Biochemist: Which surface of the target does the binder cover?

Structural biologist: The target is NrdI, the class Ib ribonucleoside-diphosphate reductase assembly flavoprotein. Two helices of a minibinder lie across a loop near its N-terminus, the helix that follows and some neighboring residues. Every structure and effect we discuss comes from a computer model's assessment of the interface, not from measurement.

Biochemist: The target sequence is MLIVYASRTGNVGLFARRLPYPTLKLTTELRVDEPYILVTYTDKIGEVPAKTRAFLTHNNEYLRGVAASGNRNFGPAYALAADQISNQYGVPIVCKFELAGTPTDIQKFTEGVSALVTNV

The starting binder, our initial template, is SLSEKLREFIEYMTEKIELFIEDVKDLIEDKAKKAKNNPEEREKAIEEIIEEIPEMIKDLMEEFKDKLEQFLEEILQ

Modelled complex:
Amino acid sequence: MLIVYASRTGNVGLFARRLPYPTLKLTTELRVDEPYILVTYTDKIGEVPAKTRAFLTHNNEYLRGVAASGNRNFGPAYALAADQISNQYGVPIVCKFELAGTPTDIQKFTEGVSALVTNV
Amino acid sequence: SLSEKLREFIEYMTEKIELFIEDVKDLIEDKAKKAKNNPEEREKAIEEIIEEIPEMIKDLMEEFKDKLEQFLEEILQ
Repeated sequence: MLIVYASRTGNVGLFARRLPYPTLKLTTELRVDEPYILVTYTDKIGEVPAKTRAFLTHNNEYLRGVAASGNRNFGPAYALAADQISNQYGVPIVCKFELAGTPTDIQKFTEGVSALVTNV
Repeated sequence: SLSEKLREFIEYMTEKIELFIEDVKDLIEDKAKKAKNNPEEREKAIEEIIEEIPEMIKDLMEEFKDKLEQFLEEILQ
């Protein structure tokens, strides 16, 4: 399973580096023609980052799931980028994590990906 | 041990900085591509970079502080 990720302060990049999957860093020009999971950060208070929105406009066909990093200081707005993408494109949320995530977050992510692959 | 925990902390910070530098580089390259189109786009790109990079640095510094606090709490128990 391919992982496409967006990063701002190295958090999501560090999370992605710990995953046992091939990863690609998101650009607005990137085009993906195979099944993938998106990992993004949450911008401001619960917003999907502009570059992530632009990417998904052209790459939603193969999107199979989403995970997001958030900031616990935003309470209910914690990692809402994942909820917005899930609602808009009809894909499951695989994981929500804070900063670069914990070993438990990595485990939740890999279990979620396994569930998606099994349902093919 | 303390030595192992300190090594892990320094490695975490080092890796995060490396990835942050790549994120800043990607921002500048993205804005530079958009600026090729006309002088107004160039001026806008410069303004956006000047506004965004300090905010990215501020966010990074807050995240370092949070991680350092976690580390110290773990050590000073």

The first step is L19D. Leu19, in the binder's first helix, rests against the target's Gly13, Leu14 and Arg17. Does the mutation leave predicted binding unchanged?

Structural biologist: No, it falls sharply, and the model cannot place the binder reliably. Despite the arginine nearby, this patch probably favors a nonpolar partner, since burying a carboxylate is costly. Leu19 stays.

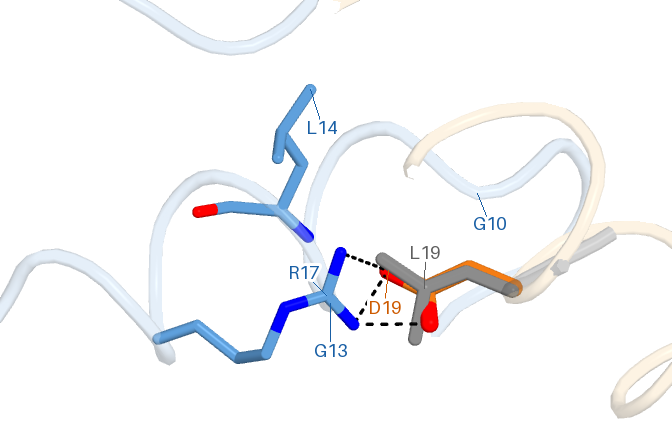
L19D beside the target's Gly10, Gly13, Leu14 and Arg17, with the old side chain gray, the new one orange and target residues blue. Each close-up shows one of several predicted models, with close polar atoms joined by dashes; some don't hold up in repeat predictions, and the text doesn't count them.

Biochemist: Lys16, one turn earlier, hydrogen-bonds to the target's Asn11 and Thr9 backbone. Is K16V predicted to be better than the template, worse or the same?

Structural biologist: Better, so it becomes the template. Valine sits against the target's Gly10 and Leu14. The binder's Tyr12 now hydrogen-bonds to the target's Asn11, its Glu15 pairs with Arg18, and its Leu60 reaches Thr9. A compact nonpolar group may let the helices settle more snugly.

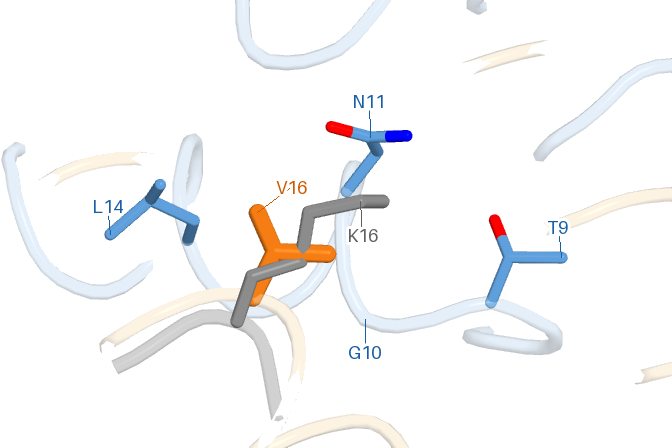
K16V with the target's Thr9, Gly10, Asn11 and Leu14.

Biochemist: In this template, Leu19 touches the target's Gly10 as well as Gly13, Leu14 and Arg17. How would you tag the prediction for L19F: better, worse or tie?

Structural biologist: Worse, so we keep leucine. The ring meets the same residues, but the binder's Tyr12 trades the target's Asn11 for Ala100, and its Leu60 leaves Thr9. The extra bulk seems to shift the binder, though it is tolerated better than aspartate's charge.

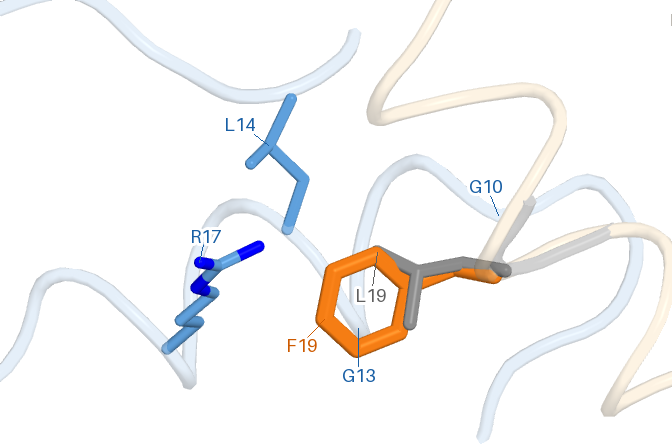
L19F with the target's Gly10, Gly13, Leu14 and Arg17.

Biochemist: Glu55, in the binder's second helix, only grazes the target's Arg8. Which is expected to bind more tightly, E55Q or the template?

Structural biologist: Neither; they look about equivalent, and the template stands. Glutamine is just as peripheral. The charge is probably dispensable because the binder's Glu52 and Asp59 already pair with that arginine.

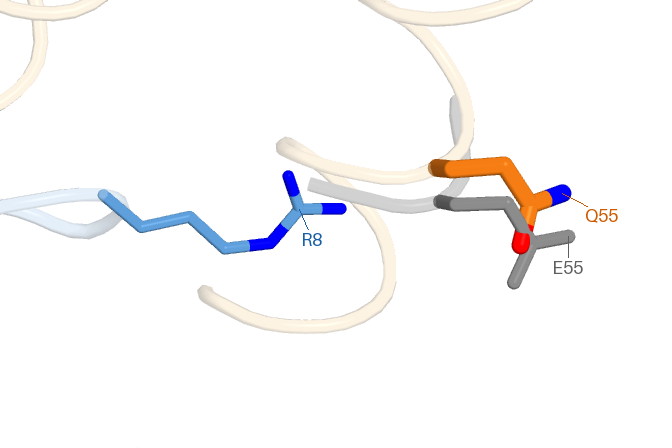
E55Q near the target's Arg8.

Biochemist: At that same lightly engaged glutamate, would E55W be a predicted gain or loss?

Structural biologist: A large loss, with no dependable docking, so Glu55 remains. The old contact doesn't explain it. Perhaps a bulky indole disturbs the surroundings of the target's Arg8 in a way glutamine does not.

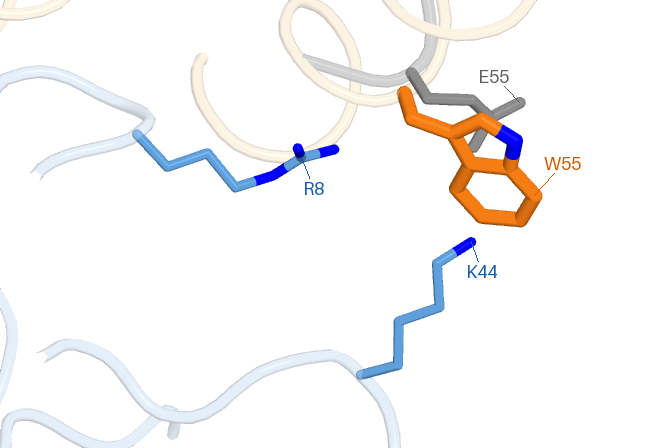
E55W laid onto the template's pose, with the target's Arg8 and Lys44.

Biochemist: The binder's Tyr12 hydrogen-bonds to the target's Asn11 and leans on Leu14. Is Y12I modelled as a stronger binder or a weaker one?

Structural biologist: A much weaker one, and its position on the target becomes uncertain. Isoleucine is nonpolar but likely lacks the reach of the ring, and it has no hydroxyl. We retain tyrosine.

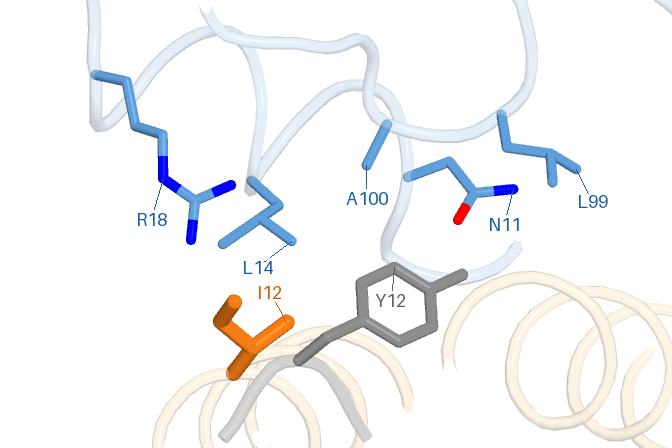
Y12I with the target's Asn11, Leu14, Arg18, Leu99 and Ala100.

Biochemist: Phe20, in the binder's first helix, lies against the target's Thr9. Does F20L leave computed binding where it is?

Structural biologist: No, it drops steeply, and no trustworthy arrangement emerges. Hydrophobicity alone seems insufficient, so the ring's size or flat shape may matter. The template is unchanged.

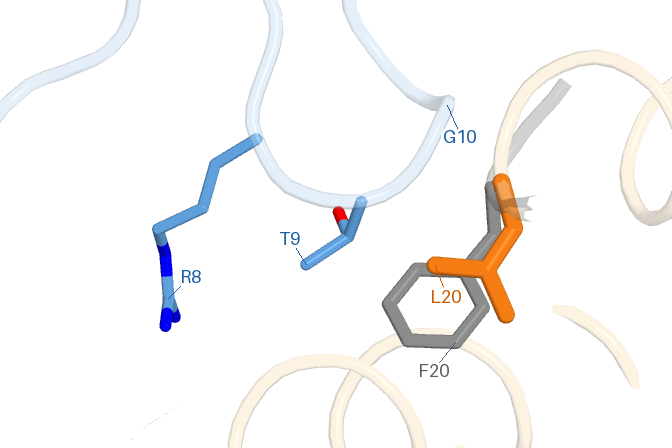
F20L with the target's Arg8, Thr9 and Gly10.

Biochemist: And F20S, replacing that ring beside the target's Thr9: better, worse or the same in the prediction?

Structural biologist: Far worse, and we drop it. Serine still touches Thr9, while the binder's Val16 loses the target's Gly10 and its Tyr12 picks up Ala100. Such a small side chain probably leaves the area underfilled.

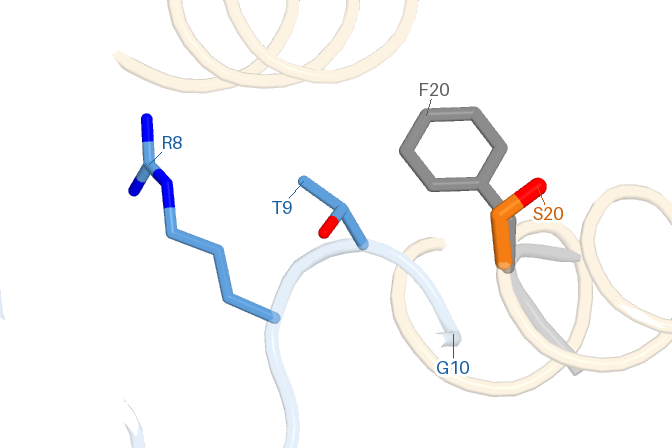
F20S with the target's Arg8, Thr9 and Gly10.

Biochemist: The binder's Val16 contacts the target's Gly10 and Leu14. What tag does the model give V16E?

Structural biologist: Worse, by a wide margin, with no credible placement. Glutamate probably puts an unpartnered negative charge against a nonpolar spot, whereas the original lysine could at least donate hydrogen bonds to the loop. Valine stays.

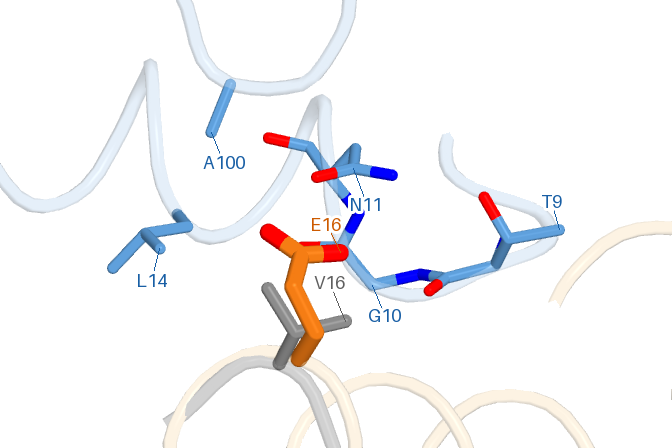
V16E laid onto the template's pose, with the target's Thr9, Gly10, Asn11, Leu14 and Ala100.

Biochemist: Glu22, in the binder's first helix, just brushes the target's Lys25. Between E22R and the template, which has the tighter predicted binding?

Structural biologist: The template, by far, and we keep it. The variant finds no convincing pose. So slight a contact explains little, but arginine may be repelled by the target's Lys25 and Arg17.

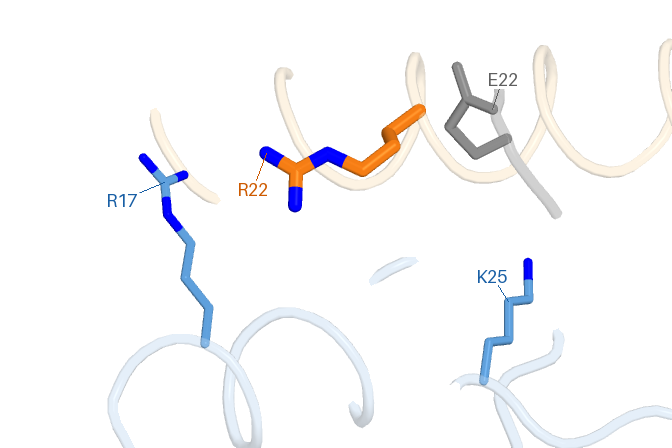
E22R with the target's Arg17 and Lys25.

Biochemist: The binder's Asp23 touches the target's Ser7 and Arg8, hydrogen-bonds to Ser7 and the backbone of Arg8, Thr9 and Gly10, and forms a salt bridge with Lys25. Is D23N an expected gain or loss?

Structural biologist: A heavy loss, leaving the complex poorly defined. The loop's backbone amides appear to form a nest for an anion. Asparagine has nearly the same shape, but removes the charge and swaps an acceptor for a donor. Asp23 is kept.

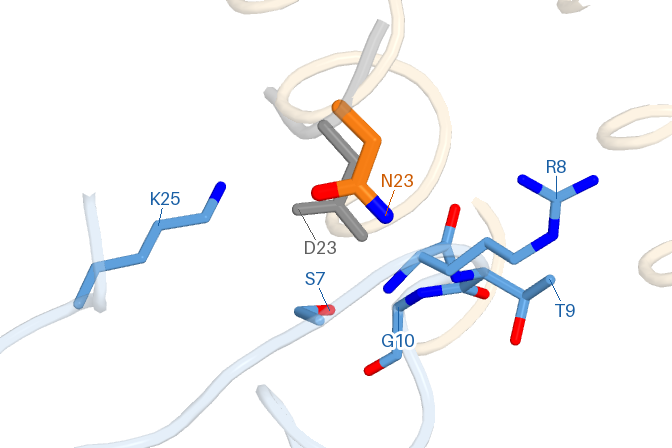
D23N laid onto the template's pose, with the target's Ser7, Arg8, Thr9, Gly10 and Lys25.

Biochemist: The binder's Asp26 also forms a salt bridge with the target's Lys25. Does the prediction make D26E stronger or weaker?

Structural biologist: Weaker, so aspartate remains. Glutamate keeps the bridge and lies along the lysine, while the binder's Tyr12 gains the target's Ala100 and its Val16 gains Asn11. Those contacts don't account for the decline, though the longer chain may cost more to hold still.

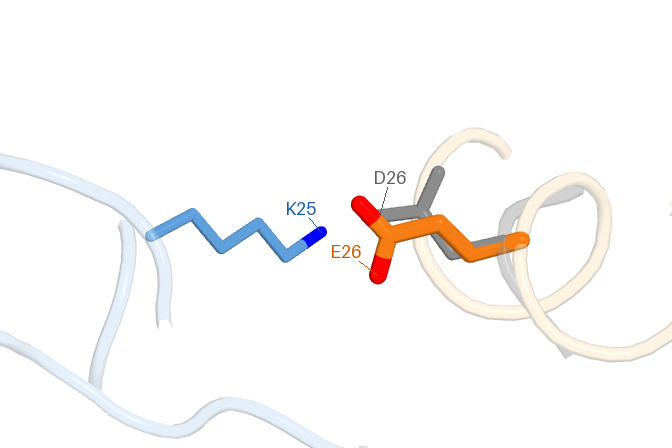
D26E with the target's Lys25.

Biochemist: Back to the binder's Phe20, resting on the target's Thr9. Is predicted binding unchanged with F20I?

Structural biologist: No, it goes down a long way, and we keep phenylalanine. Isoleucine maintains the Thr9 contact, but the binder's Glu15 loses its salt bridge to the target's Arg17. Together with leucine and serine, this suggests that the full ring helps seat the helix.

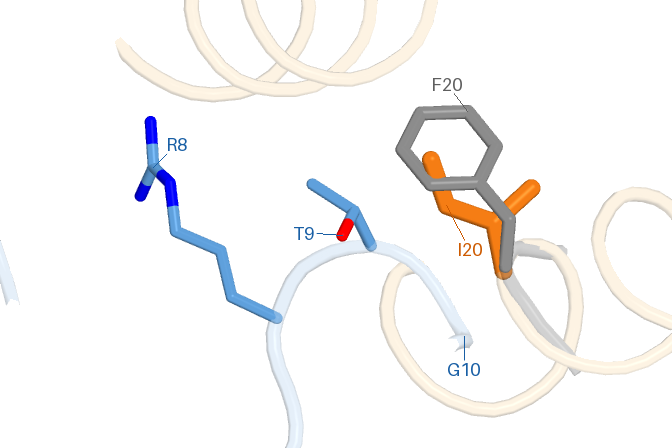
F20I with the target's Arg8, Thr9 and Gly10.

Biochemist: Glu63, in the binder's second helix, hydrogen-bonds to the target's Thr9 and Asn11 and presses against Thr9 and Leu99. Is E63D computed to be better, worse or the same?

Structural biologist: Better, and it becomes the new template. Aspartate keeps the hydrogen bonds and the Leu99 contact while giving up the packing against Thr9. A shorter arm may deliver the carboxylate with less crowding. As at binder position 26, length seems to matter even with the charge fixed.

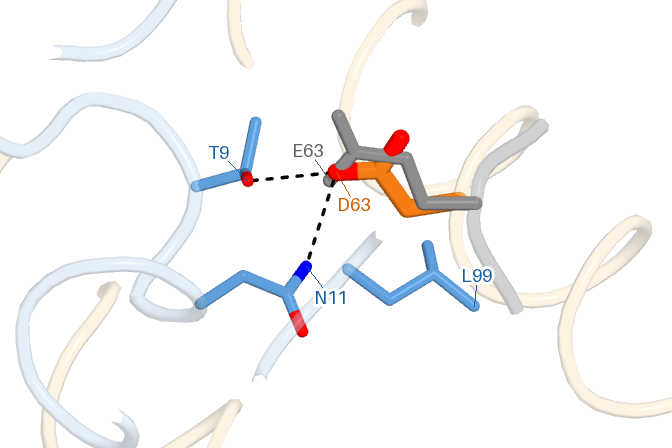
E63D with the target's Thr9, Asn11 and Leu99.

Biochemist: One turn along, the binder's Lys67 lies against the target's Leu99. Which predicted tag fits K67S?

Structural biologist: Roughly a tie, so it is not carried forward. Serine hardly reaches Leu99. The binder's Val16 gains the target's Asn11, and its Lys33 loses a salt bridge to Glu29. The lysine's contact probably contributes little.

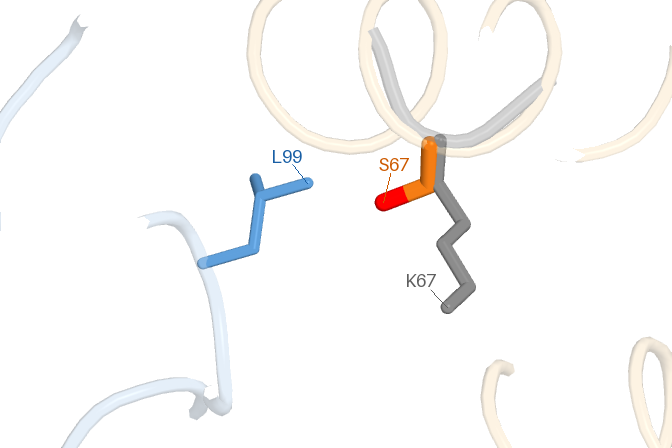
K67S near the target's Leu99.

Biochemist: Leu60, also in the binder's second helix, contacts the target's Thr9. Which should bind more tightly in the model, L60Y or the template?

Structural biologist: The template, by a large margin; the variant cannot be docked with any certainty. There may be no room for a long, rigid ring so close to the target's loop. Leucine stays.

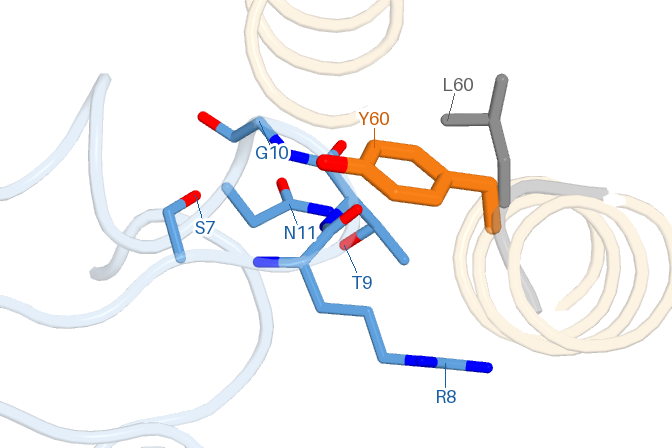
L60Y laid onto the template's pose, with the target's Ser7, Arg8, Thr9, Gly10 and Asn11.

Biochemist: Which design comes out best overall?

Structural biologist: The one carrying K16V and E63D. It is predicted to bind far better than the start, with a confidently modelled interface.

Its sequence is SLSEKLREFIEYMTEVIELFIEDVKDLIEDKAKKAKNNPEEREKAIEEIIEEIPEMIKDLMEDFKDKLEQFLEEILQ

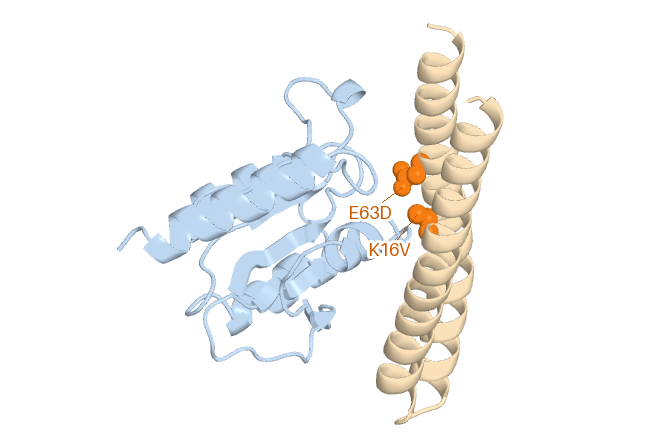
The whole final complex, with the target pale blue, the binder pale orange and the side chains that differ from the start as orange spheres.

Biochemist: So what does this target want from a binder?

Structural biologist: The predictions favor short acids reading the target's loop from Ser7 to Asn11. The binder's Asp23 fills the backbone nest, its Asp63 hydrogen-bonds to the target's Thr9 and Asn11, and its Asp26 pairs with Lys25. The binder's Glu52 and Asp59 meet the target's Arg8, and its Glu15 meets Arg17, though no step tests those acids.

Around the loop and the following helix, the model prefers closely fitted side chains on the binder: compact valine at 16, leucine at 19 and 60, phenylalanine at 20, and tyrosine at 12 for both packing and hydrogen bonding. Binder positions 55 and 67 accept glutamine and serine respectively, with no clear benefit.

The predictions argue against acids at binder positions 16 and 19, arginine at 22, neutralizing 23, lengthening the acids at 26 and 63, removing the rings at 12 and 20, and adding bulky rings at 19, 55 or 60.